# Interface edits in a minibinder against an NlpC/P60 protein

The target was an NlpC/P60 domain-containing protein from Schleiferilactobacillus.

Target sequence: MTKSINLDQVIGYMVVLQSHRITYSMAGSRTGADGTADCSGALYAALRAGGATDAGYVLDTDTLPAWLAYNGFIEIASNGAWSAQRGDVFIWGEKSQSAGGNGHTGIFVNEREIINCNYPENGIAIDQYHAFWEKAHRPYYRAYRYDAANARANQQVLDK

Starting binder sequence: QLPDFSGATKEQLLLIIAVVEYWTGIPAEEVAKEMKKYGVEKAMENFYELNPKVLEFVKRILK

Folding the sequences together gives this model.
Amino acid sequence: MTKSINLDQVIGYMVVLQSHRITYSMAGSRTGADGTADCSGALYAALRAGGATDAGYVLDTDTLPAWLAYNGFIEIASNGAWSAQRGDVFIWGEKSQSAGGNGHTGIFVNEREIINCNYPENGIAIDQYHAFWEKAHRPYYRAYRYDAANARANQQVLDK
Amino acid sequence: QLPDFSGATKEQLLLIIAVVEYWTGIPAEEVAKEMKKYGVEKAMENFYELNPKVLEFVKRILK
Repeated sequence: MTKSINLDQVIGYMVVLQSHRITYSMAGSRTGADGTADCSGALYAALRAGGATDAGYVLDTDTLPAWLAYNGFIEIASNGAWSAQRGDVFIWGEKSQSAGGNGHTGIFVNEREIINCNYPENGIAIDQYHAFWEKAHRPYYRAYRYDAANARANQQVLDK
Repeated sequence: QLPDFSGATKEQLLLIIAVVEYWTGIPAEEVAKEMKKYGVEKAMENFYELNPKVLEFVKRILK
């Protein structure tokens, strides 16, 4: 009810992780706490820093969508055109096929650029989304946008 | 081995409802209604059968 996400704090946390020279690894903390992170672990930690709820474990690309929805994100694209904006979260891969090496995720810093933890750049980088997506051979994608009203409704479902 | 809901917090239950909705398509309000009507553990047994991903994720949430 009182929890809402501050997207500037989410993005700022990703920048802090970048400034700490966090390197890429799917092993270890996954959040940057031990100096390493992966795409979903860094994003989970950043969303937590911005006010998202504690899921009880560090999420991956298969487990992120339900938690994003609970925290107020709405799926605004499923492999279709959308006009991206700061704070939009993308997830590559179809439902149930995004985890591990088959998926990727990050957050838009503006309509064209993302901040993300990735293997080729061995850490956190700001990338041009369209070029990055094309270089990865145009994977299936889903996009999510934060809506504070949706977050409040989800937090009240047991009250009805 | 089925999860034990006796210590589950309201926040954990709300996340679990979102997990059920995501993997089964049953609206969150209807999931909550089932939980109130039959009790959480009984309702969840049906949701696990509809999509085993639900059980996988609930185990991690309640671990």

Every structure and change in binding described here was predicted by a model, not measured.

## Round 1: R60Q

Arg60, on binder helix 4, lay against target Tyr57 and formed a salt bridge with target Asp60. Glutamine improved predicted binding, and this variant became the incumbent, the best design so far. Gln60 kept the tyrosine contact but lost the salt bridge, so the contacts did not explain the gain.

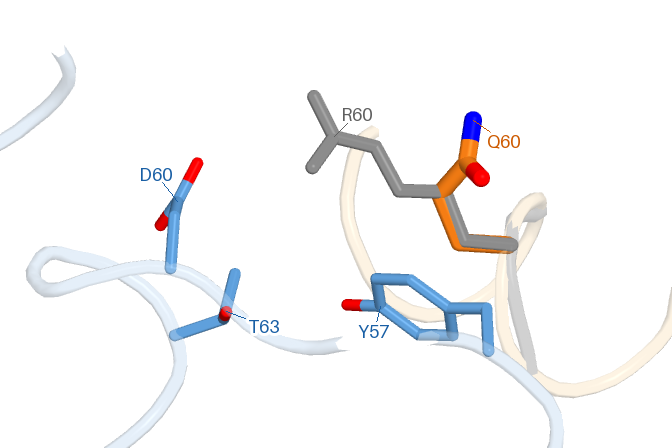
R60Q beside target Tyr57, Asp60 and Thr63, with the old side chain gray, the new one orange and target residues blue. These views use one predicted model apiece and draw its polar contacts as dashes; the description keeps to bonds found in a majority of the models.

## Round 2: Y22N and W23M

On binder helix 1, Tyr22 touched target Pro65, Ala66 and Lys95, with a backbone hydrogen bond to Lys95 and another hydrogen bond to Arg142. Its neighbor Trp23 rested on target Lys95 and Ser96. The double edit greatly reduced predicted binding, and the incumbent stayed. The variant could not be placed reliably on the target. Lost aromatic surface was a plausible cause, though the effects of the edits could not be separated.

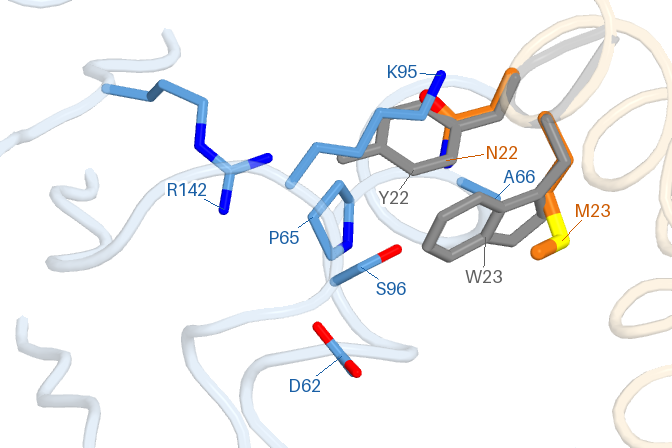
Y22N and W23M laid onto the earlier design's pose, near target Pro65, Ala66, Lys95, Ser96 and Arg142.

## Round 3: L15F and I17M

Also on helix 1, Leu15 sat against target Ala55, Trp67 and Tyr70, while Ile17 met target Val157 and Leu158. This pair underperformed badly in silico and was dropped. No dependable bound structure emerged. Both replacements were hydrophobic, which suggested that shape mattered at one or both positions.

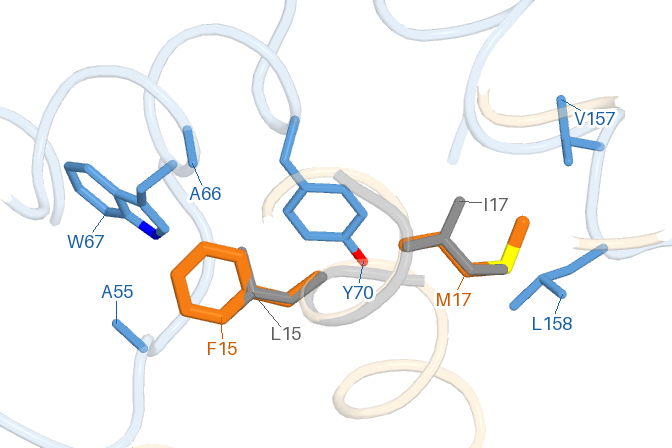
L15F and I17M with target Ala55, Trp67, Tyr70, Val157 and Leu158.

## Round 4: K10R

Binder Lys10, on helix 1, formed a salt bridge with target Asp159. Predicted binding was essentially unchanged with arginine, so the incumbent kept lysine. Arg10 preserved the bridge, touched target Leu158 and hydrogen-bonded to the backbone of Gln155. The added contacts apparently offered little beyond the charge pairing that both residues supplied.

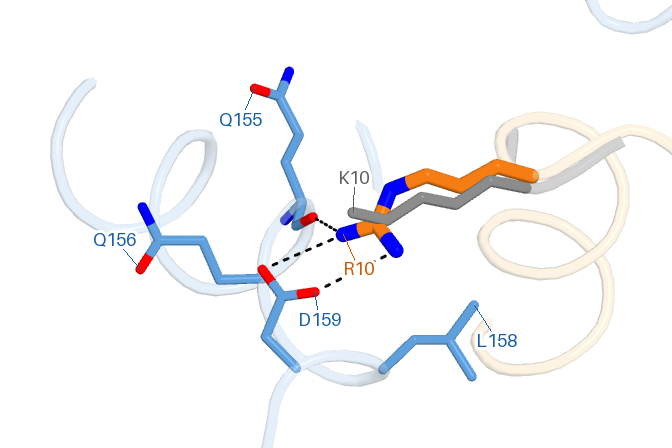
K10R near target Gln155, Leu158 and Asp159.

## Round 5: F57I

Phe57, on binder helix 4, leaned on target Asp62 and Thr63. The isoleucine variant outperformed the incumbent by a wide margin in silico, and F57I was carried forward with R60Q. Ile57 touched only Thr63, and binder Glu29 lost its contact with target Val157. The smaller branched side chain may have fitted better beside the threonine while sparing the charged aspartate a nonpolar neighbor, but the contacts alone did not account for so large a gain.

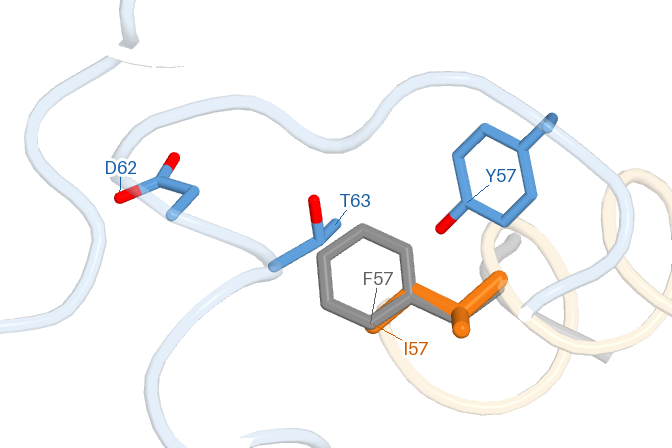
F57I beside target Tyr57, Asp62 and Thr63.

## Round 6: I17R

Binder Ile17 lay against Val157 and Leu158 on a target helix. Arginine sharply reduced predicted binding and was not kept. Arg17 found no stable partner on the target. Binder Leu14 also lost target Gln155, and binder Lys36 lost its hydrogen bond to target Leu158, although binder Lys53 reached target Asp62. A long, charged side chain was probably a poor match for the nonpolar valine and leucine.

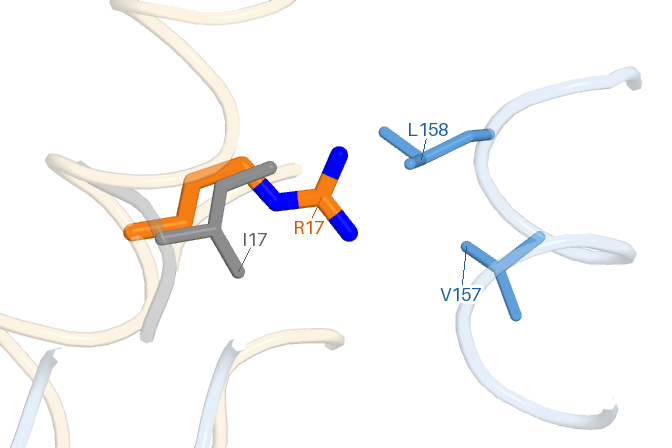
I17R with target Val157 and Leu158.

## Round 7: W23E

The ring of binder Trp23 covered Lys95 and Ser96 in a target loop. With glutamate, predicted binding was reduced, and tryptophan remained. Glu23 only grazed those residues and target Asp62, forming no salt bridge with the lysine. The likely cost was the loss of a broad packing surface, perhaps along with repulsion from the aspartate.

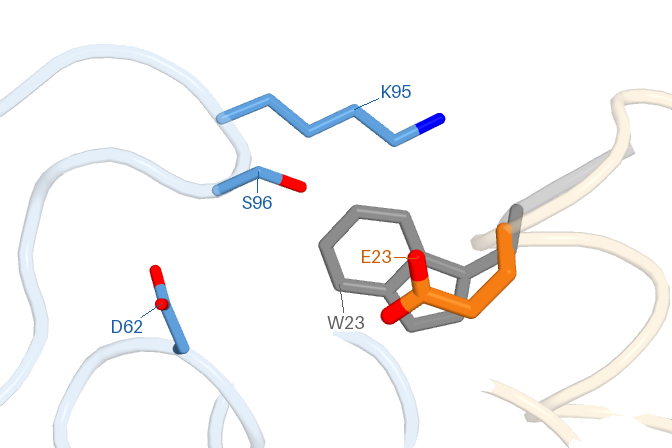
W23E near target Asp62, Lys95 and Ser96.

## Round 8: K36R

Lys36, on binder helix 2, touched target Leu158 and hydrogen-bonded to its backbone. Arginine left predicted binding about level, and the incumbent stood. Arg36 moved both interactions to target Lys160, so the edit seemed to trade one backbone hydrogen bond for another of similar value.

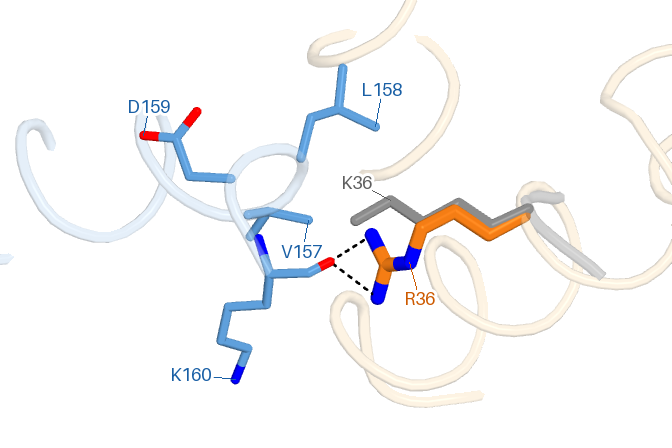
K36R alongside target Val157, Leu158, Asp159 and Lys160.

## Round 9: L14M and W23M

Leu14, on binder helix 1, nestled among target Tyr70, Gln155, Val157 and Leu158, and binder Trp23 met target Lys95 and Ser96. In silico, the double methionine variant underperformed severely and was set aside. Its position on the target was uncertain. Flexible methionines may have replaced the original shapes poorly. W23M had also appeared in round 2, but neither round isolated its effect.

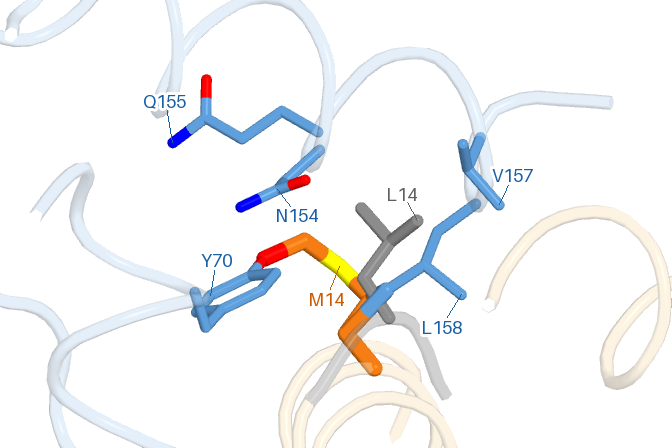
L14M among target Tyr70, Gln155, Val157 and Leu158.

## Round 10: Y22F

This edit removed only the hydroxyl of binder Tyr22, a residue that touched target Pro65, Ala66 and Lys95 and hydrogen-bonded to Arg142. Predicted binding was reduced, so tyrosine stayed. Phe22 retained the packing and the backbone hydrogen bond to Lys95 but lost the link to Arg142, suggesting that the hydroxyl contributed through that bond.

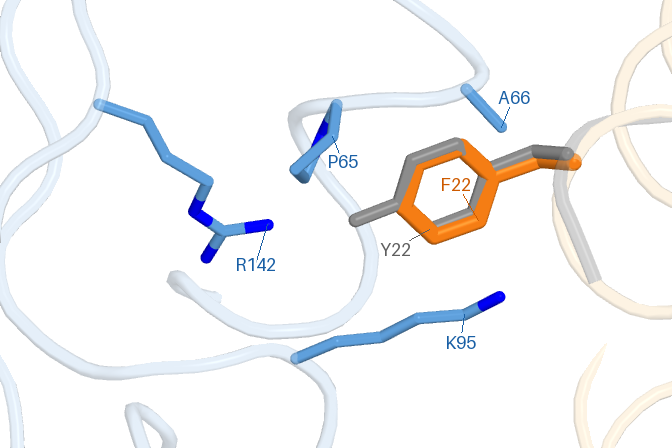
Y22F with target Pro65, Ala66, Lys95 and Arg142.

## Round 11: L13W and Q60W

Binder Leu13, on helix 1, only brushed target Leu158, while binder Gln60 rested on target Tyr57. Placing tryptophan at both positions caused a large reduction in predicted binding, and neither edit was kept. The prediction gave no trustworthy arrangement of the complex. Either bulky ring might have crowded the interface, but there were no reliable contacts to confirm this.

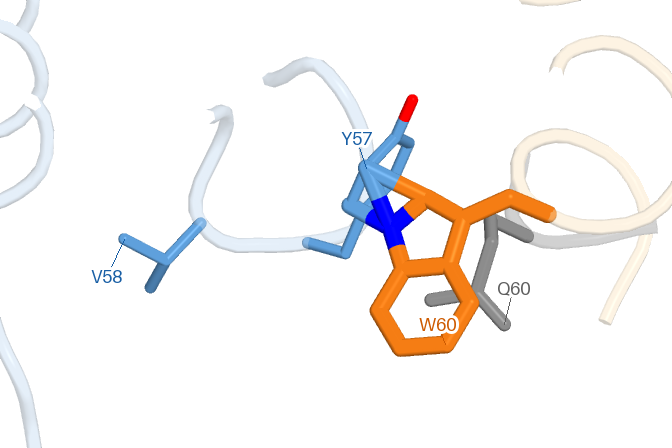
Q60W beside target Tyr57 and Val58.

## Round 12: Y22L

Binder Tyr22 still lay across target Pro65, Ala66 and Lys95 and bonded to Arg142. Leucine underperformed the incumbent heavily in silico and was discarded, with no clear binding geometry. Since phenylalanine had cost less, the aromatic ring probably mattered in addition to the hydroxyl. Hydrophobicity alone seemed insufficient here.

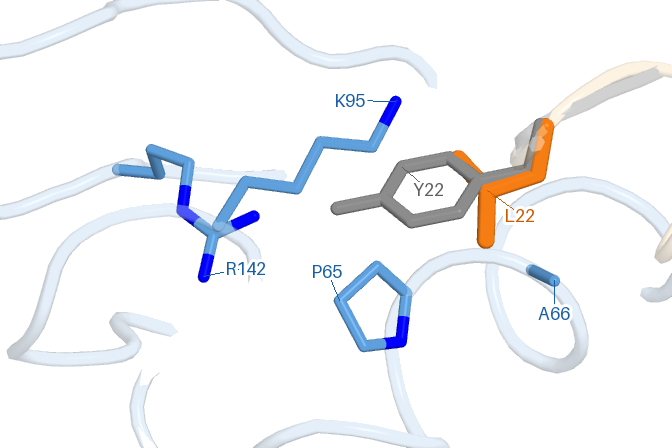
Y22L laid onto the earlier design's pose, near target Pro65, Ala66, Lys95 and Arg142.

## Round 13: K10R and A18F

On binder helix 1, Lys10 paired with target Asp159, and the small Ala18 touched only target Tyr70. Together the edits improved predicted binding, and both joined R60Q and F57I in the new incumbent. Arg10 repeated its contacts from round 4, while Phe18 reached target Ala69, Tyr70 and Asn154. K10R alone had been neutral in an earlier incumbent, so the gain probably came from the phenylalanine ring spanning two target helices.

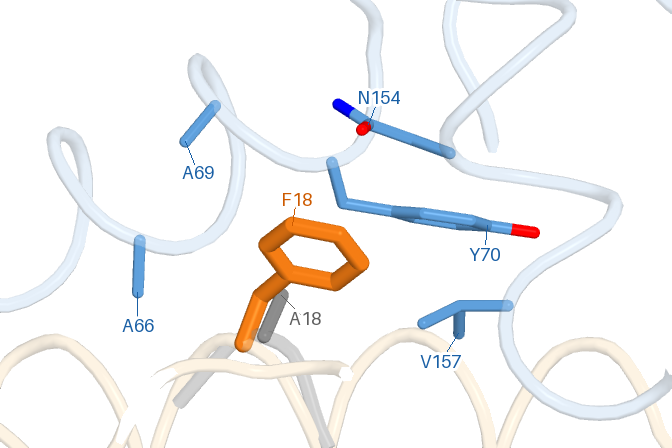
A18F among target Ala69, Tyr70 and Asn154.

## Round 14: L13E and L14F

Binder Leu13 made glancing contact with target Leu158, and its neighbor Leu14 fitted against target Tyr70, Gln155 and Leu158. Predicted binding fell steeply, leaving the incumbent in place. Glu13 made no lasting contact, while Phe14 kept leucine's partners and added target Asp159. However, binder Arg10 lost target Gln155 and Leu158, and binder Ile17 lost target Val157. The larger ring may have displaced these neighbors, though the new charge could also have contributed.

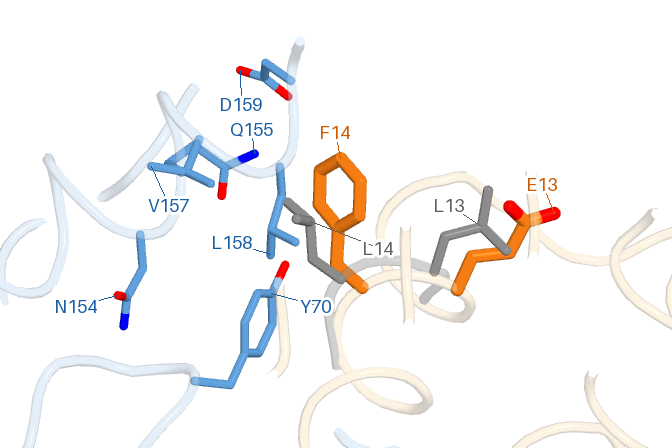
L14F and L13E near target Tyr70, Gln155, Val157, Leu158 and Asp159.

## Round 15: I17F

The branched side chain of binder Ile17 contacted target Val157 and Leu158. Phenylalanine underperformed in silico and was not adopted. Phe17 touched the same residues, so the contacts left the decline unexplained. The loss was smaller than with arginine, consistent with a nonpolar site that preferred isoleucine's compact shape.

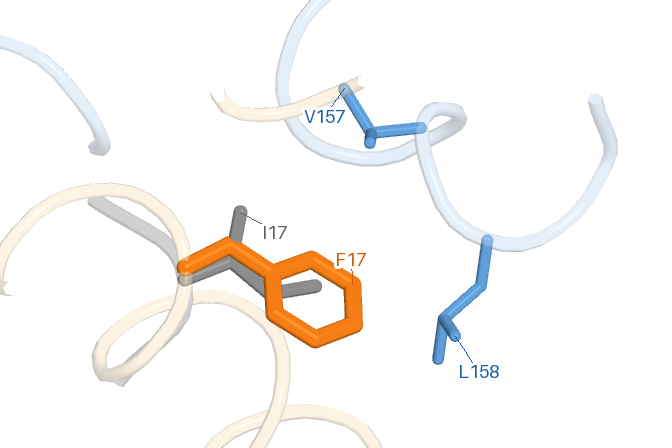
I17F against target Val157 and Leu158.

## Round 16: L14Y

Binder Leu14 occupied the space bordered by target Tyr70, Gln155 and Leu158. Tyrosine greatly reduced predicted binding, and leucine was retained. Tyr14 kept those partners and added hydrogen bonds to target Asp159 and to the backbone of Leu158 and Asp159. As in round 14, binder Arg10 lost its hold on target Gln155 and Leu158. An aromatic ring was probably too large for this space, and the new hydrogen bonds did not compensate.

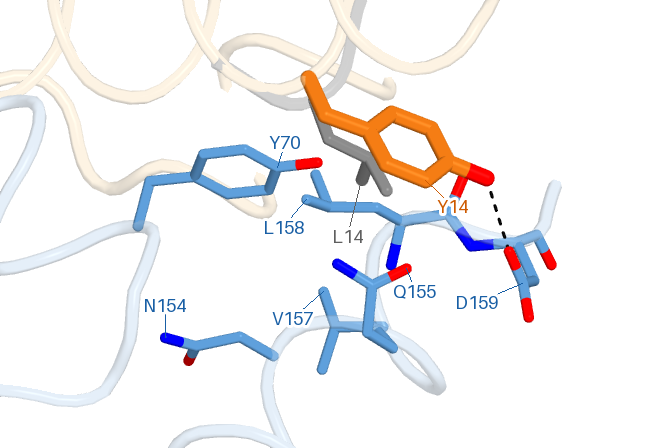
L14Y with target Tyr70, Gln155, Leu158 and Asp159.

## Round 17: W23T and A32W

In this incumbent, Trp23 lay on target Asp62 and Ser96, and Ala32, on binder helix 2, touched target Val157. The variant underperformed by a wide margin in silico and was rejected. Thr23 had no persistent target contact. Trp32 met target Val157 and Leu158 and hydrogen-bonded to the Leu158 backbone. Binder Ile17 lost both of those residues, while binder Leu13 gained contact with Leu158. The cause may have been the missing ring at position 23, the apparent displacement of Ile17, or both.

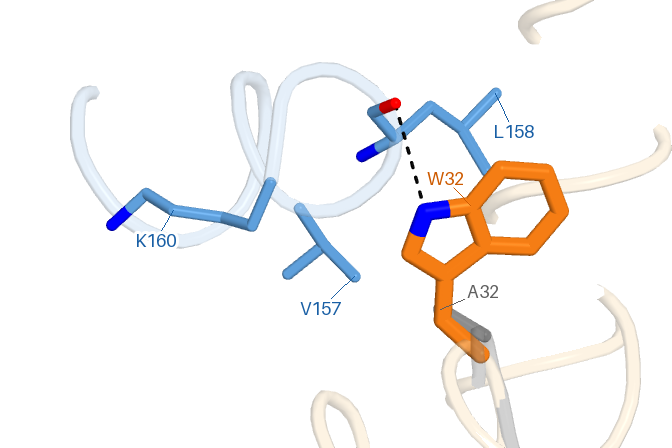
A32W beside target Val157, Leu158 and Lys160.

## The design with K10R, A18F, F57I and R60Q

The incumbent from round 13 ranked best overall. It far outperformed the starting design in silico, and its interface was predicted with confidence.

Final binder sequence: QLPDFSGATREQLLLIIFVVEYWTGIPAEEVAKEMKKYGVEKAMENFYELNPKVLEIVKQILK

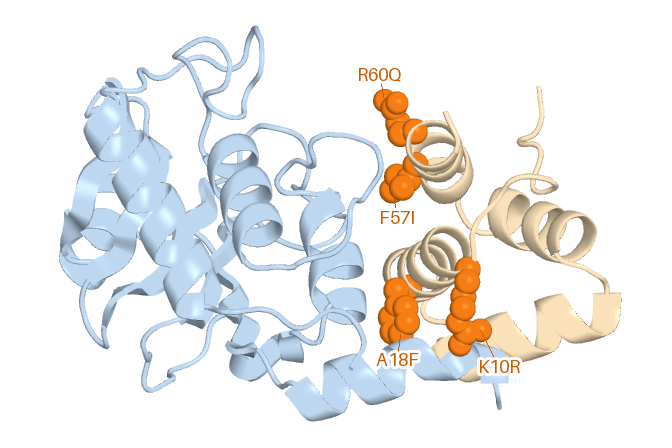
The whole final complex, with the target pale blue, the binder pale orange and the side chains changed by K10R, A18F, F57I and R60Q as orange spheres.

## What this target wanted from a binder

The predictions favored an interface carried mainly by binder helix 1, with nonpolar side chains sized to their sites. Leu14, Leu15 and Phe18 gathered around target Tyr70, binder Val19 met target Ala66, and binder Ile17 covered target Val157 and Leu158. Position 18 appeared to have room for a ring, whereas positions 14 and 17 did best with leucine and isoleucine. Farther along the helix, the predictions preferred Tyr22, apparently for both its ring and its hydroxyl, and the broad surface of Trp23.

On binder helix 4, isoleucine was strongly favored over phenylalanine at position 57, and glutamine was favored over arginine at position 60. Lysine and arginine served about equally at binder positions 10 and 36, near the target's C-terminus.

The predictions argued against aromatic rings at binder position 14, arginine or phenylalanine at 17, and smaller replacements at 22 or 23. They also cautioned against judging an edit by added contacts alone: extra hydrogen bonds accompanied a large loss in predicted binding at position 14, while the gains at 57 and 60 came with contacts given up.